Side-chain edits to a minibinder against a Bradyrhizobium DUF1311 domain-containing protein

The target was a DUF1311 domain-containing protein from Bradyrhizobium.

Target sequence: MLVLGTSAVRAQQSAEFDACMAKAEGVSTKMLDCGKAEIGKWDTRLNTAYQAVLASSKGEAHAQLLGEQRAWLKHHLSETHRLAADPNNGSVAFLDSQAFELKDIADRTLVLEKRAQGSR

Starting binder sequence: DDDIIILFQLLRRQILDFFYFYFKAASKGGPDDPKVKKLKKKYEIAMSLLQQIDLENFDFDDPDDLEALEELLFLLGFDDDDD

Structure prediction before any mutation:
Amino acid sequence: MLVLGTSAVRAQQSAEFDACMAKAEGVSTKMLDCGKAEIGKWDTRLNTAYQAVLASSKGEAHAQLLGEQRAWLKHHLSETHRLAADPNNGSVAFLDSQAFELKDIADRTLVLEKRAQGSR
Amino acid sequence: DDDIIILFQLLRRQILDFFYFYFKAASKGGPDDPKVKKLKKKYEIAMSLLQQIDLENFDFDDPDDLEALEELLFLLGFDDDDD
Repeated sequence: MLVLGTSAVRAQQSAEFDACMAKAEGVSTKMLDCGKAEIGKWDTRLNTAYQAVLASSKGEAHAQLLGEQRAWLKHHLSETHRLAADPNNGSVAFLDSQAFELKDIADRTLVLEKRAQGSR
Repeated sequence: DDDIIILFQLLRRQILDFFYFYFKAASKGGPDDPKVKKLKKKYEIAMSLLQQIDLENFDFDDPDDLEALEELLFLLGFDDDDD
């Protein structure tokens, strides 16, 4: 199944997600449903990729991976919260937070998947 | 050690799901609905506990780290506390 073209942006958002967002027609709660479903798929991929890299890492590379993942997770949670916690920005804050969450988890997952493919 | 990162990745999903449910409830019942207020408070406590946890230096032998983690796990596992 060779790809026709490549784009990191396309790998972050599925056709399923795009169709869901189009059907939402700008309704915030429906858009959040779409994002939640897409994030759930990336969450599974993240855990799988992290475990694959972890299983093949040793010594200093293993310690570096642990530190990187801890730092990523700290920033991911902190930024997601910061965006969501705007007391004056209700559903827009939630959408901004989810958009960051989706991009951030997808970006990290793709990095880990590439490392897993390059590991022996 | 290796399990702590996987655990926090799972907790990330649970916290963000909890946040999503809070938003959906607020959209339906409004900010004064007692269930919405309860969910908002749970979210705020969960985020406060996460801010106490130093993920980069988390230490299972540090009783303060363990206490914060245990409180977070209890809070997140307590979602059927509704009527």

All structures and binding outcomes were predicted from modeled target–binder complexes, and none was measured.

1. The candidate carrying F19Y and N57D was predicted to bind on par with the template, the best design so far and here the starting binder. On the binder's first helix, Tyr19 kept phenylalanine's packing against target Ala84 and Phe94 and added a hydrogen bond to the Ala84 backbone. Loop residue 57 only grazed target Arg70 in either form. Neither edit was retained.

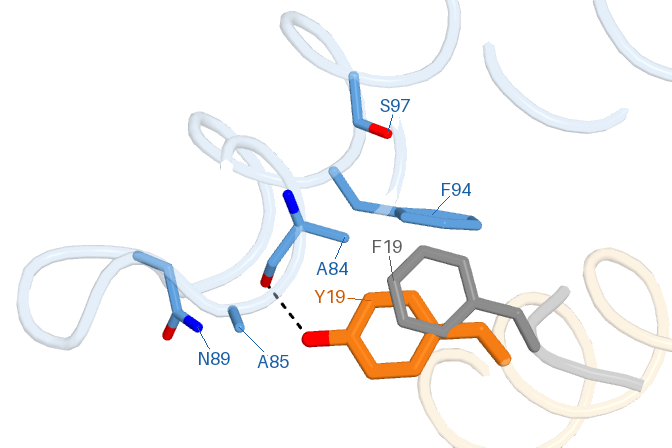
F19Y is shown near target Ala84 and Phe94, with the old side chain gray, the new one orange and target residues blue. Dashes in these pictures mark polar contacts in a single prediction; some don't hold up in repeat predictions, and the text doesn't count them.

2. In this binder, I5F with F58W did not alter predicted binding. First-helix residue 5 stayed against target Tyr50 and Gln69 but exchanged Leu66 and Arg70 for Trp72 and Leu73. In the loop, Trp58 lost the backbone hydrogen bond to target Arg70, while binder Asp2 gained one. Gains and losses may have canceled, and the template stood.

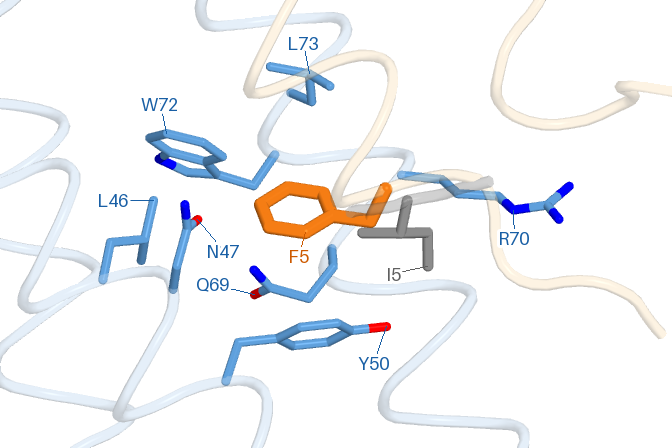
I5F is shown with target Tyr50, Gln69, Trp72 and Leu73.

3. The computed verdict on F23V was unchanged binding, and the edit was set aside. Valine at this first-helix position gave up target Ser91 but still reached Leu32 and Phe94, suggesting that this hydrophobic patch did not require an aromatic partner.

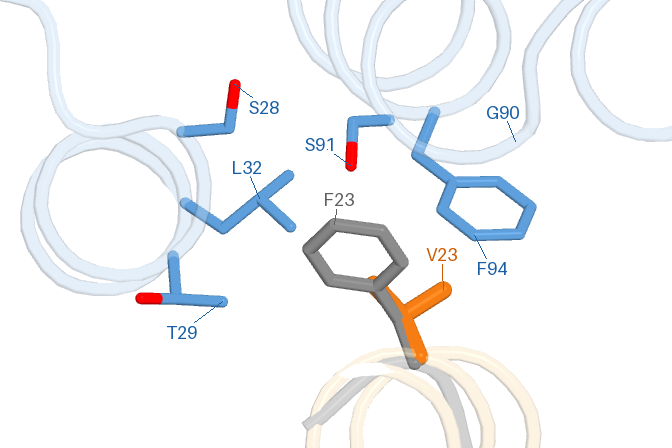
F23V is shown with target Leu32, Ser91 and Phe94.

4. With Y20L and M47Y, predicted binding stayed put, as did the template. Leu20, on the first helix, lacked the hydroxyl that had bonded to target Asp33 but still packed against Leu32 and Lys36. On the second helix, tyrosine lay against target His81 as methionine had. The Asp33 hydrogen bond appeared dispensable in this pairing.

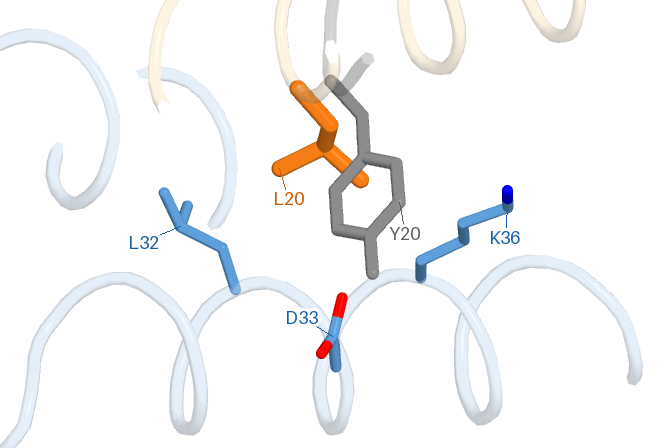
Y20L is shown with target Leu32, Asp33 and Lys36.

5. The candidate with I5V and F23L was expected to bind about as tightly as the template, which it did not replace. Both smaller side chains shed a neighbor, target Leu66 for Val5 and Ser91 for Leu23. Their remaining contacts, including those with target Tyr50 and Phe94 respectively, apparently sufficed.

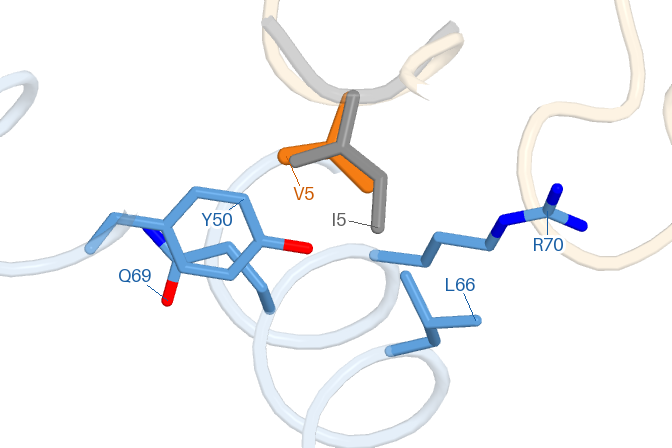
I5V is shown with target Tyr50, Leu66, Gln69 and Arg70.

6. Together, R13S and E56I left modeled binding unaltered and were not kept. Serine removed a salt bridge between the first helix and target Asp43. In the loop, Ile56 lost target Ala71, stayed against Lys74 and formed a backbone hydrogen bond to Arg70. Either the salt bridge mattered little or the loop compensated.

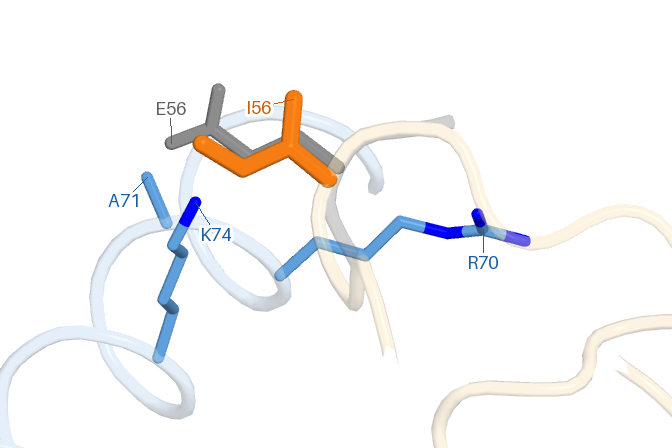
E56I is shown with target Arg70, Ala71 and Lys74.

7. The verdict on Q9R, F19Q and Y20L was improved predicted binding, and this candidate became the template. On the first helix, Gln9 had hydrogen-bonded to target Asn47 and Gln69, whereas the positively charged Arg9 formed a salt bridge with Asp43. Gln19 kept target Phe94 but left Ala84, and Leu20 settled against Thr29 and Leu32. The binder shifted, pairing its Asp2 with target Arg70 and parting its Tyr43 from His81. The charge pairs offered a plausible explanation, although no single edit could be credited.

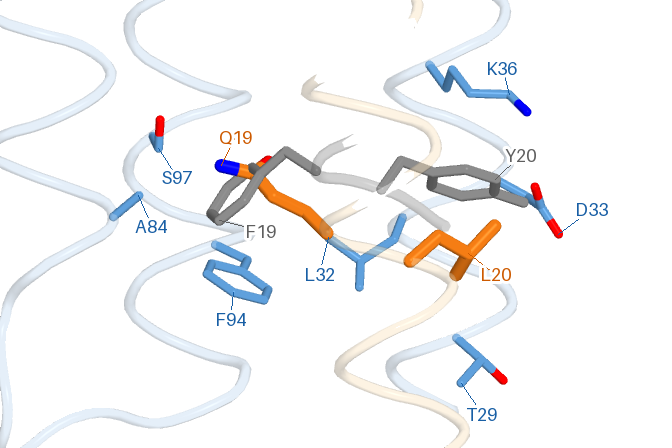
Y20L and F19Q are shown with target Thr29, Leu32, Ala84 and Phe94.

8. Predicted binding went down with F23L and L55F, so the template was retained. Leu23 preserved all of phenylalanine's target partners. In the loop, Phe55 kept the backbone hydrogen bond to target Arg70 but lost the packing against Lys74, suggesting that a rigid ring fitted there less well than leucine.

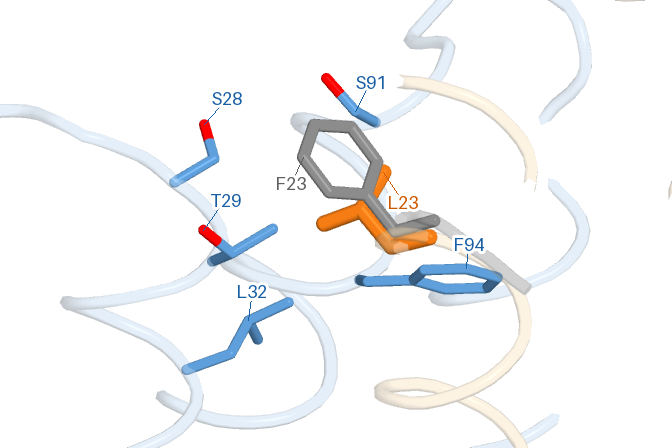
F23L is shown with target Ser28, Thr29, Leu32, Ser91 and Phe94.

9. With R9N and Q19I, the binder was predicted to bind more loosely than the template, and both edits were discarded. The short, neutral Asn9 hydrogen-bonded to target Asn47 but gave up the Asp43 salt bridge. Ile19 met target Phe94 just as glutamine had, leaving the lost charge as the likelier cause.

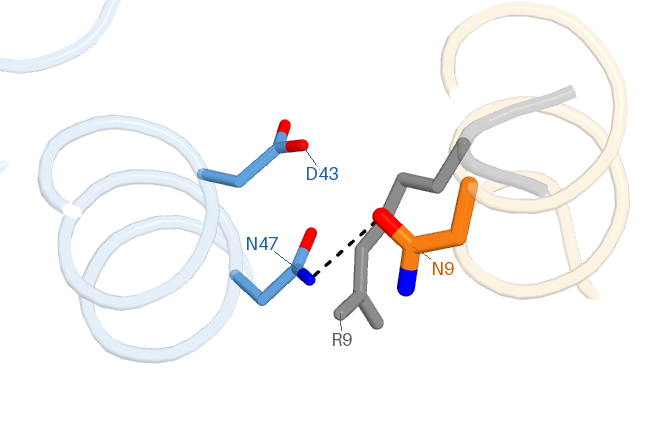
R9N is shown with target Asp43 and Asn47.

10. In this binder, F8Y with N57M sharply reduced predicted binding and was rejected. First-helix Tyr8 added target Trp72 to the existing contacts with Leu73 and Leu77. Met57 made no lasting target contact, and binder Asp2 lost Leu66 and its salt bridge to Arg70. A hydroxyl among hydrophobic side chains may have been costly, but the contacts did not clearly explain so large a decline.

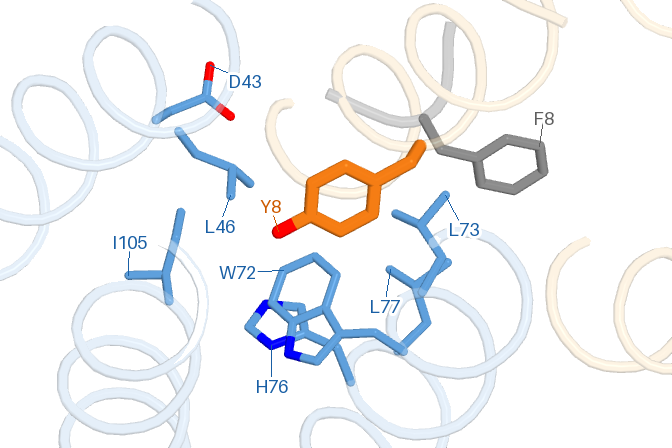
F8Y is shown with target Trp72, Leu73 and Leu77.

11. The modeled verdict on F23L alone was improved binding, making it the new template. Leu23 touched less of the target than phenylalanine had, keeping only Ser91 and Phe94. Meanwhile, binder Arg9 gained a hydrogen bond to target His76 and a salt bridge to Glu101. The smaller residue may have let the helix settle differently, a benefit not evident in candidate 5 on the earlier template. The result also implicated L55F in the decline of candidate 8.

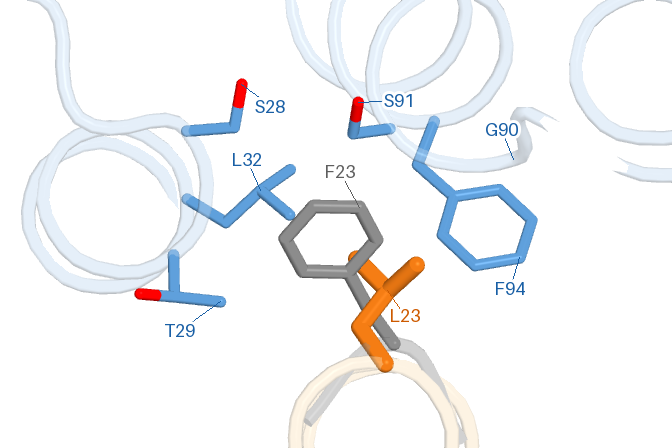
F23L is shown with target Leu32, Ser91 and Phe94.

12. With I5L and L55V, computed binding went up, and both edits were carried forward. Leu5 kept target Tyr50 and reached Leu46, drawing away from Gln69, Arg70 and Leu73. Val55 stayed against target Leu73 and lost Lys74, and both it and binder Glu56 gained backbone hydrogen bonds to Arg70. A compact side chain may have let the loop approach more closely, though the two edits were not separated.

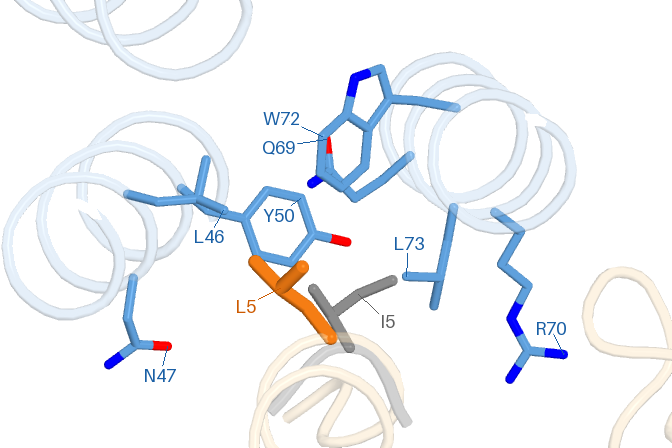
I5L is shown with target Leu46, Tyr50, Gln69 and Arg70.

13. The candidate carrying R12L and F18Y was predicted to bind more tightly than the template and replaced it. On the first helix, Leu12 preserved arginine's packing against target Leu77 and Thr80, while binder Arg13 took over the salt bridge to Glu101. Residue 18 had no stable target contact before or after. Leucine plausibly suited the nonpolar surface while a neighbor supplied the charge, but an indirect effect of Tyr18 remained possible.

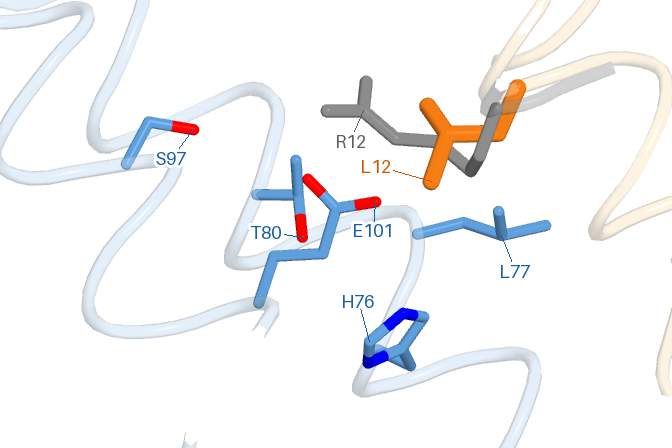
R12L is shown with target Leu77, Thr80 and Glu101.

14. On its own, M47Y did not alter expected binding and was not adopted. Tyrosine packed against target His81 like methionine, with no evident advantage from its ring. Nearby, binder Tyr43 gained contact with target Phe94, while binder Leu50 lost Leu77.

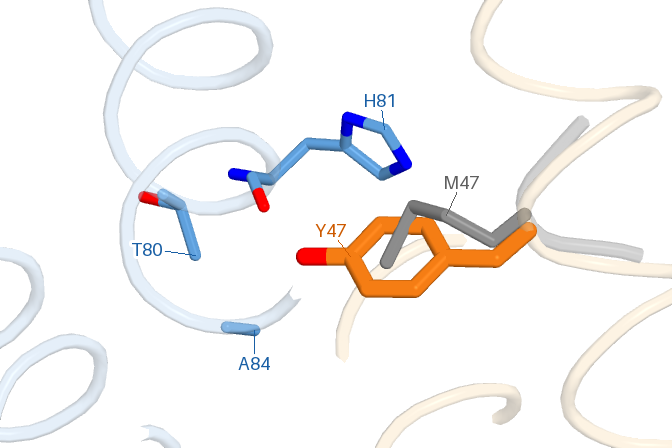
M47Y is shown with target Thr80, His81 and Ala84.

15. The verdict on F8L, D17S and Q51E was reduced predicted binding, and the template stood. Leu8 still touched target Leu73, but first-helix Ser17 replaced the salt bridge to Lys36 with a hydrogen bond. On the second helix, Glu51 bonded to target Ser78 and His81 instead of the Leu77 backbone. Any of the edits could have contributed.

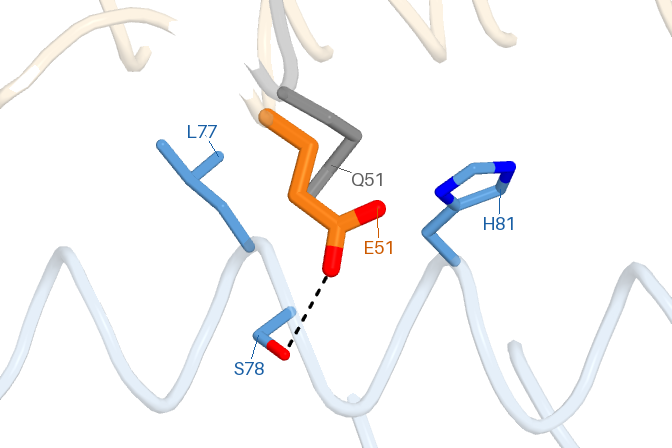
Q51E is shown with target Leu77, Ser78 and His81.

16. Modeled binding went down with L16T and Q51E, and neither was kept. First-helix Leu16 had only brushed target Thr80 and Glu101, and threonine made no persistent contact. Binder Arg13 switched from target Glu101 to Asp43. Glu51 again lost the bond to the target's Leu77 backbone, probably because glutamate, unlike glutamine, cannot donate a hydrogen bond to a carbonyl.

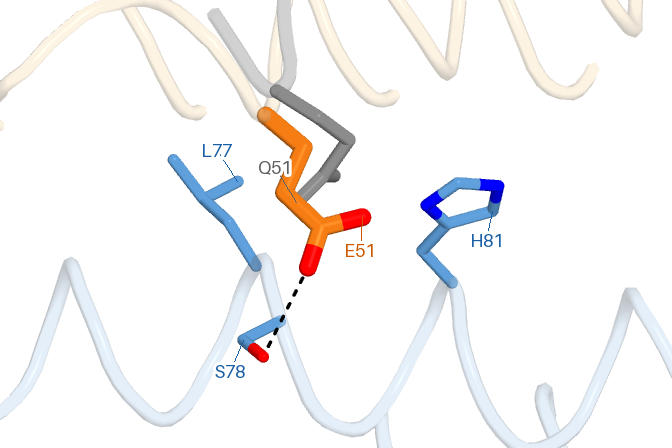
Q51E is shown beside target Leu77, Ser78 and His81.

17. With L16T and M47Y, the binder was predicted to match the template, which remained in place. Thr16 lightly touched target Glu101, and Tyr47 packed against Ala84 as well as His81. Since M47Y alone had been neutral, L16T seemed tolerated, pointing to Q51E as the liability in the preceding candidate.

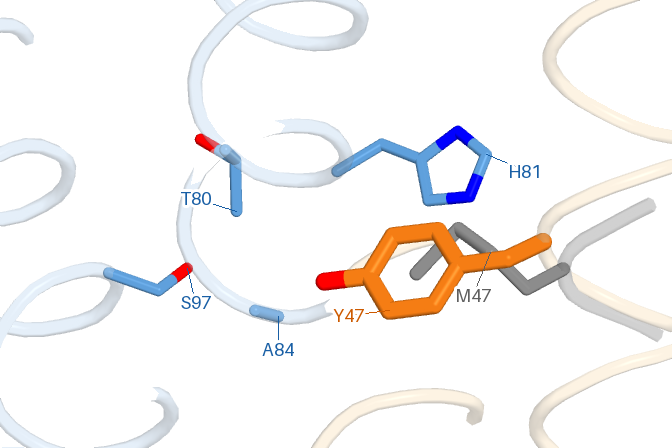
M47Y is shown beside target His81 and Ala84.

18. In this binder, R13D with F58K reduced computed binding, and both edits were dropped. Reversing the charge at residue 13 exchanged the salt bridge to target Glu101 for one to Lys36. Lys58 touched target Leu66 but lost the backbone hydrogen bond to Arg70, and binder Leu50 and Val55 both left Leu77. An acid near the target's acidic residues may have been unfavorable, as may the loosened loop.

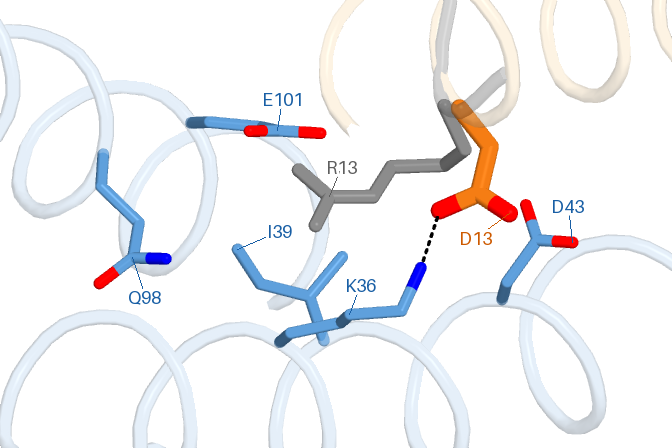
R13D is shown with target Lys36, Asp43 and Glu101.

The best design overall was candidate 13, which carried I5L, Q9R, R12L, F18Y, F19Q, Y20L, F23L and L55V. It had a confidently modeled interface and was predicted to bind far better than the starting binder.

Final binder sequence: DDDILILFRLLLRQILDYQLFYLKAASKGGPDDPKVKKLKKKYEIAMSLLQQIDVENFDFDDPDDLEALEELLFLLGFDDDDD

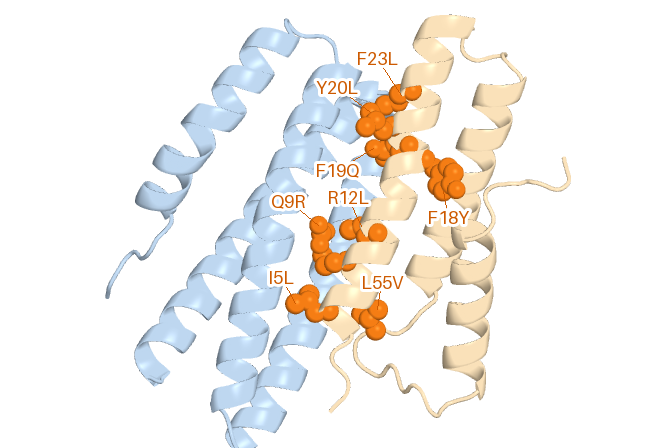
The final complex is shown with the target pale blue, the binder pale orange and side chains differing from the start as orange spheres.

The predictions favored a first helix combining hydrophobic packing with matched charges, although most edits were assessed only in combination. Leucine suited binder position 5 against target Leu46 and Tyr50, position 12 against Leu77 and Thr80, position 20 against Thr29 and Leu32, and position 23 against Phe94. Binder Phe8 covered target Leu73. The favored charges were Arg9 facing target Asp43 and Glu101, Arg13 facing Glu101, and Asp17 and Lys24 facing Lys36 and Asp33 respectively. Beyond that helix, the models favored a hydrogen-bond donor at binder position 51 for the target's Leu77 backbone, and a compact aliphatic residue at 55 in a loop whose backbone bonded to target Arg70.

The predictions argued most clearly against phenylalanine at binder position 55, glutamate at 51 and the combination of F8Y with N57M. Less directly, they disfavored removing the positive charge at 9 or reversing it at 13.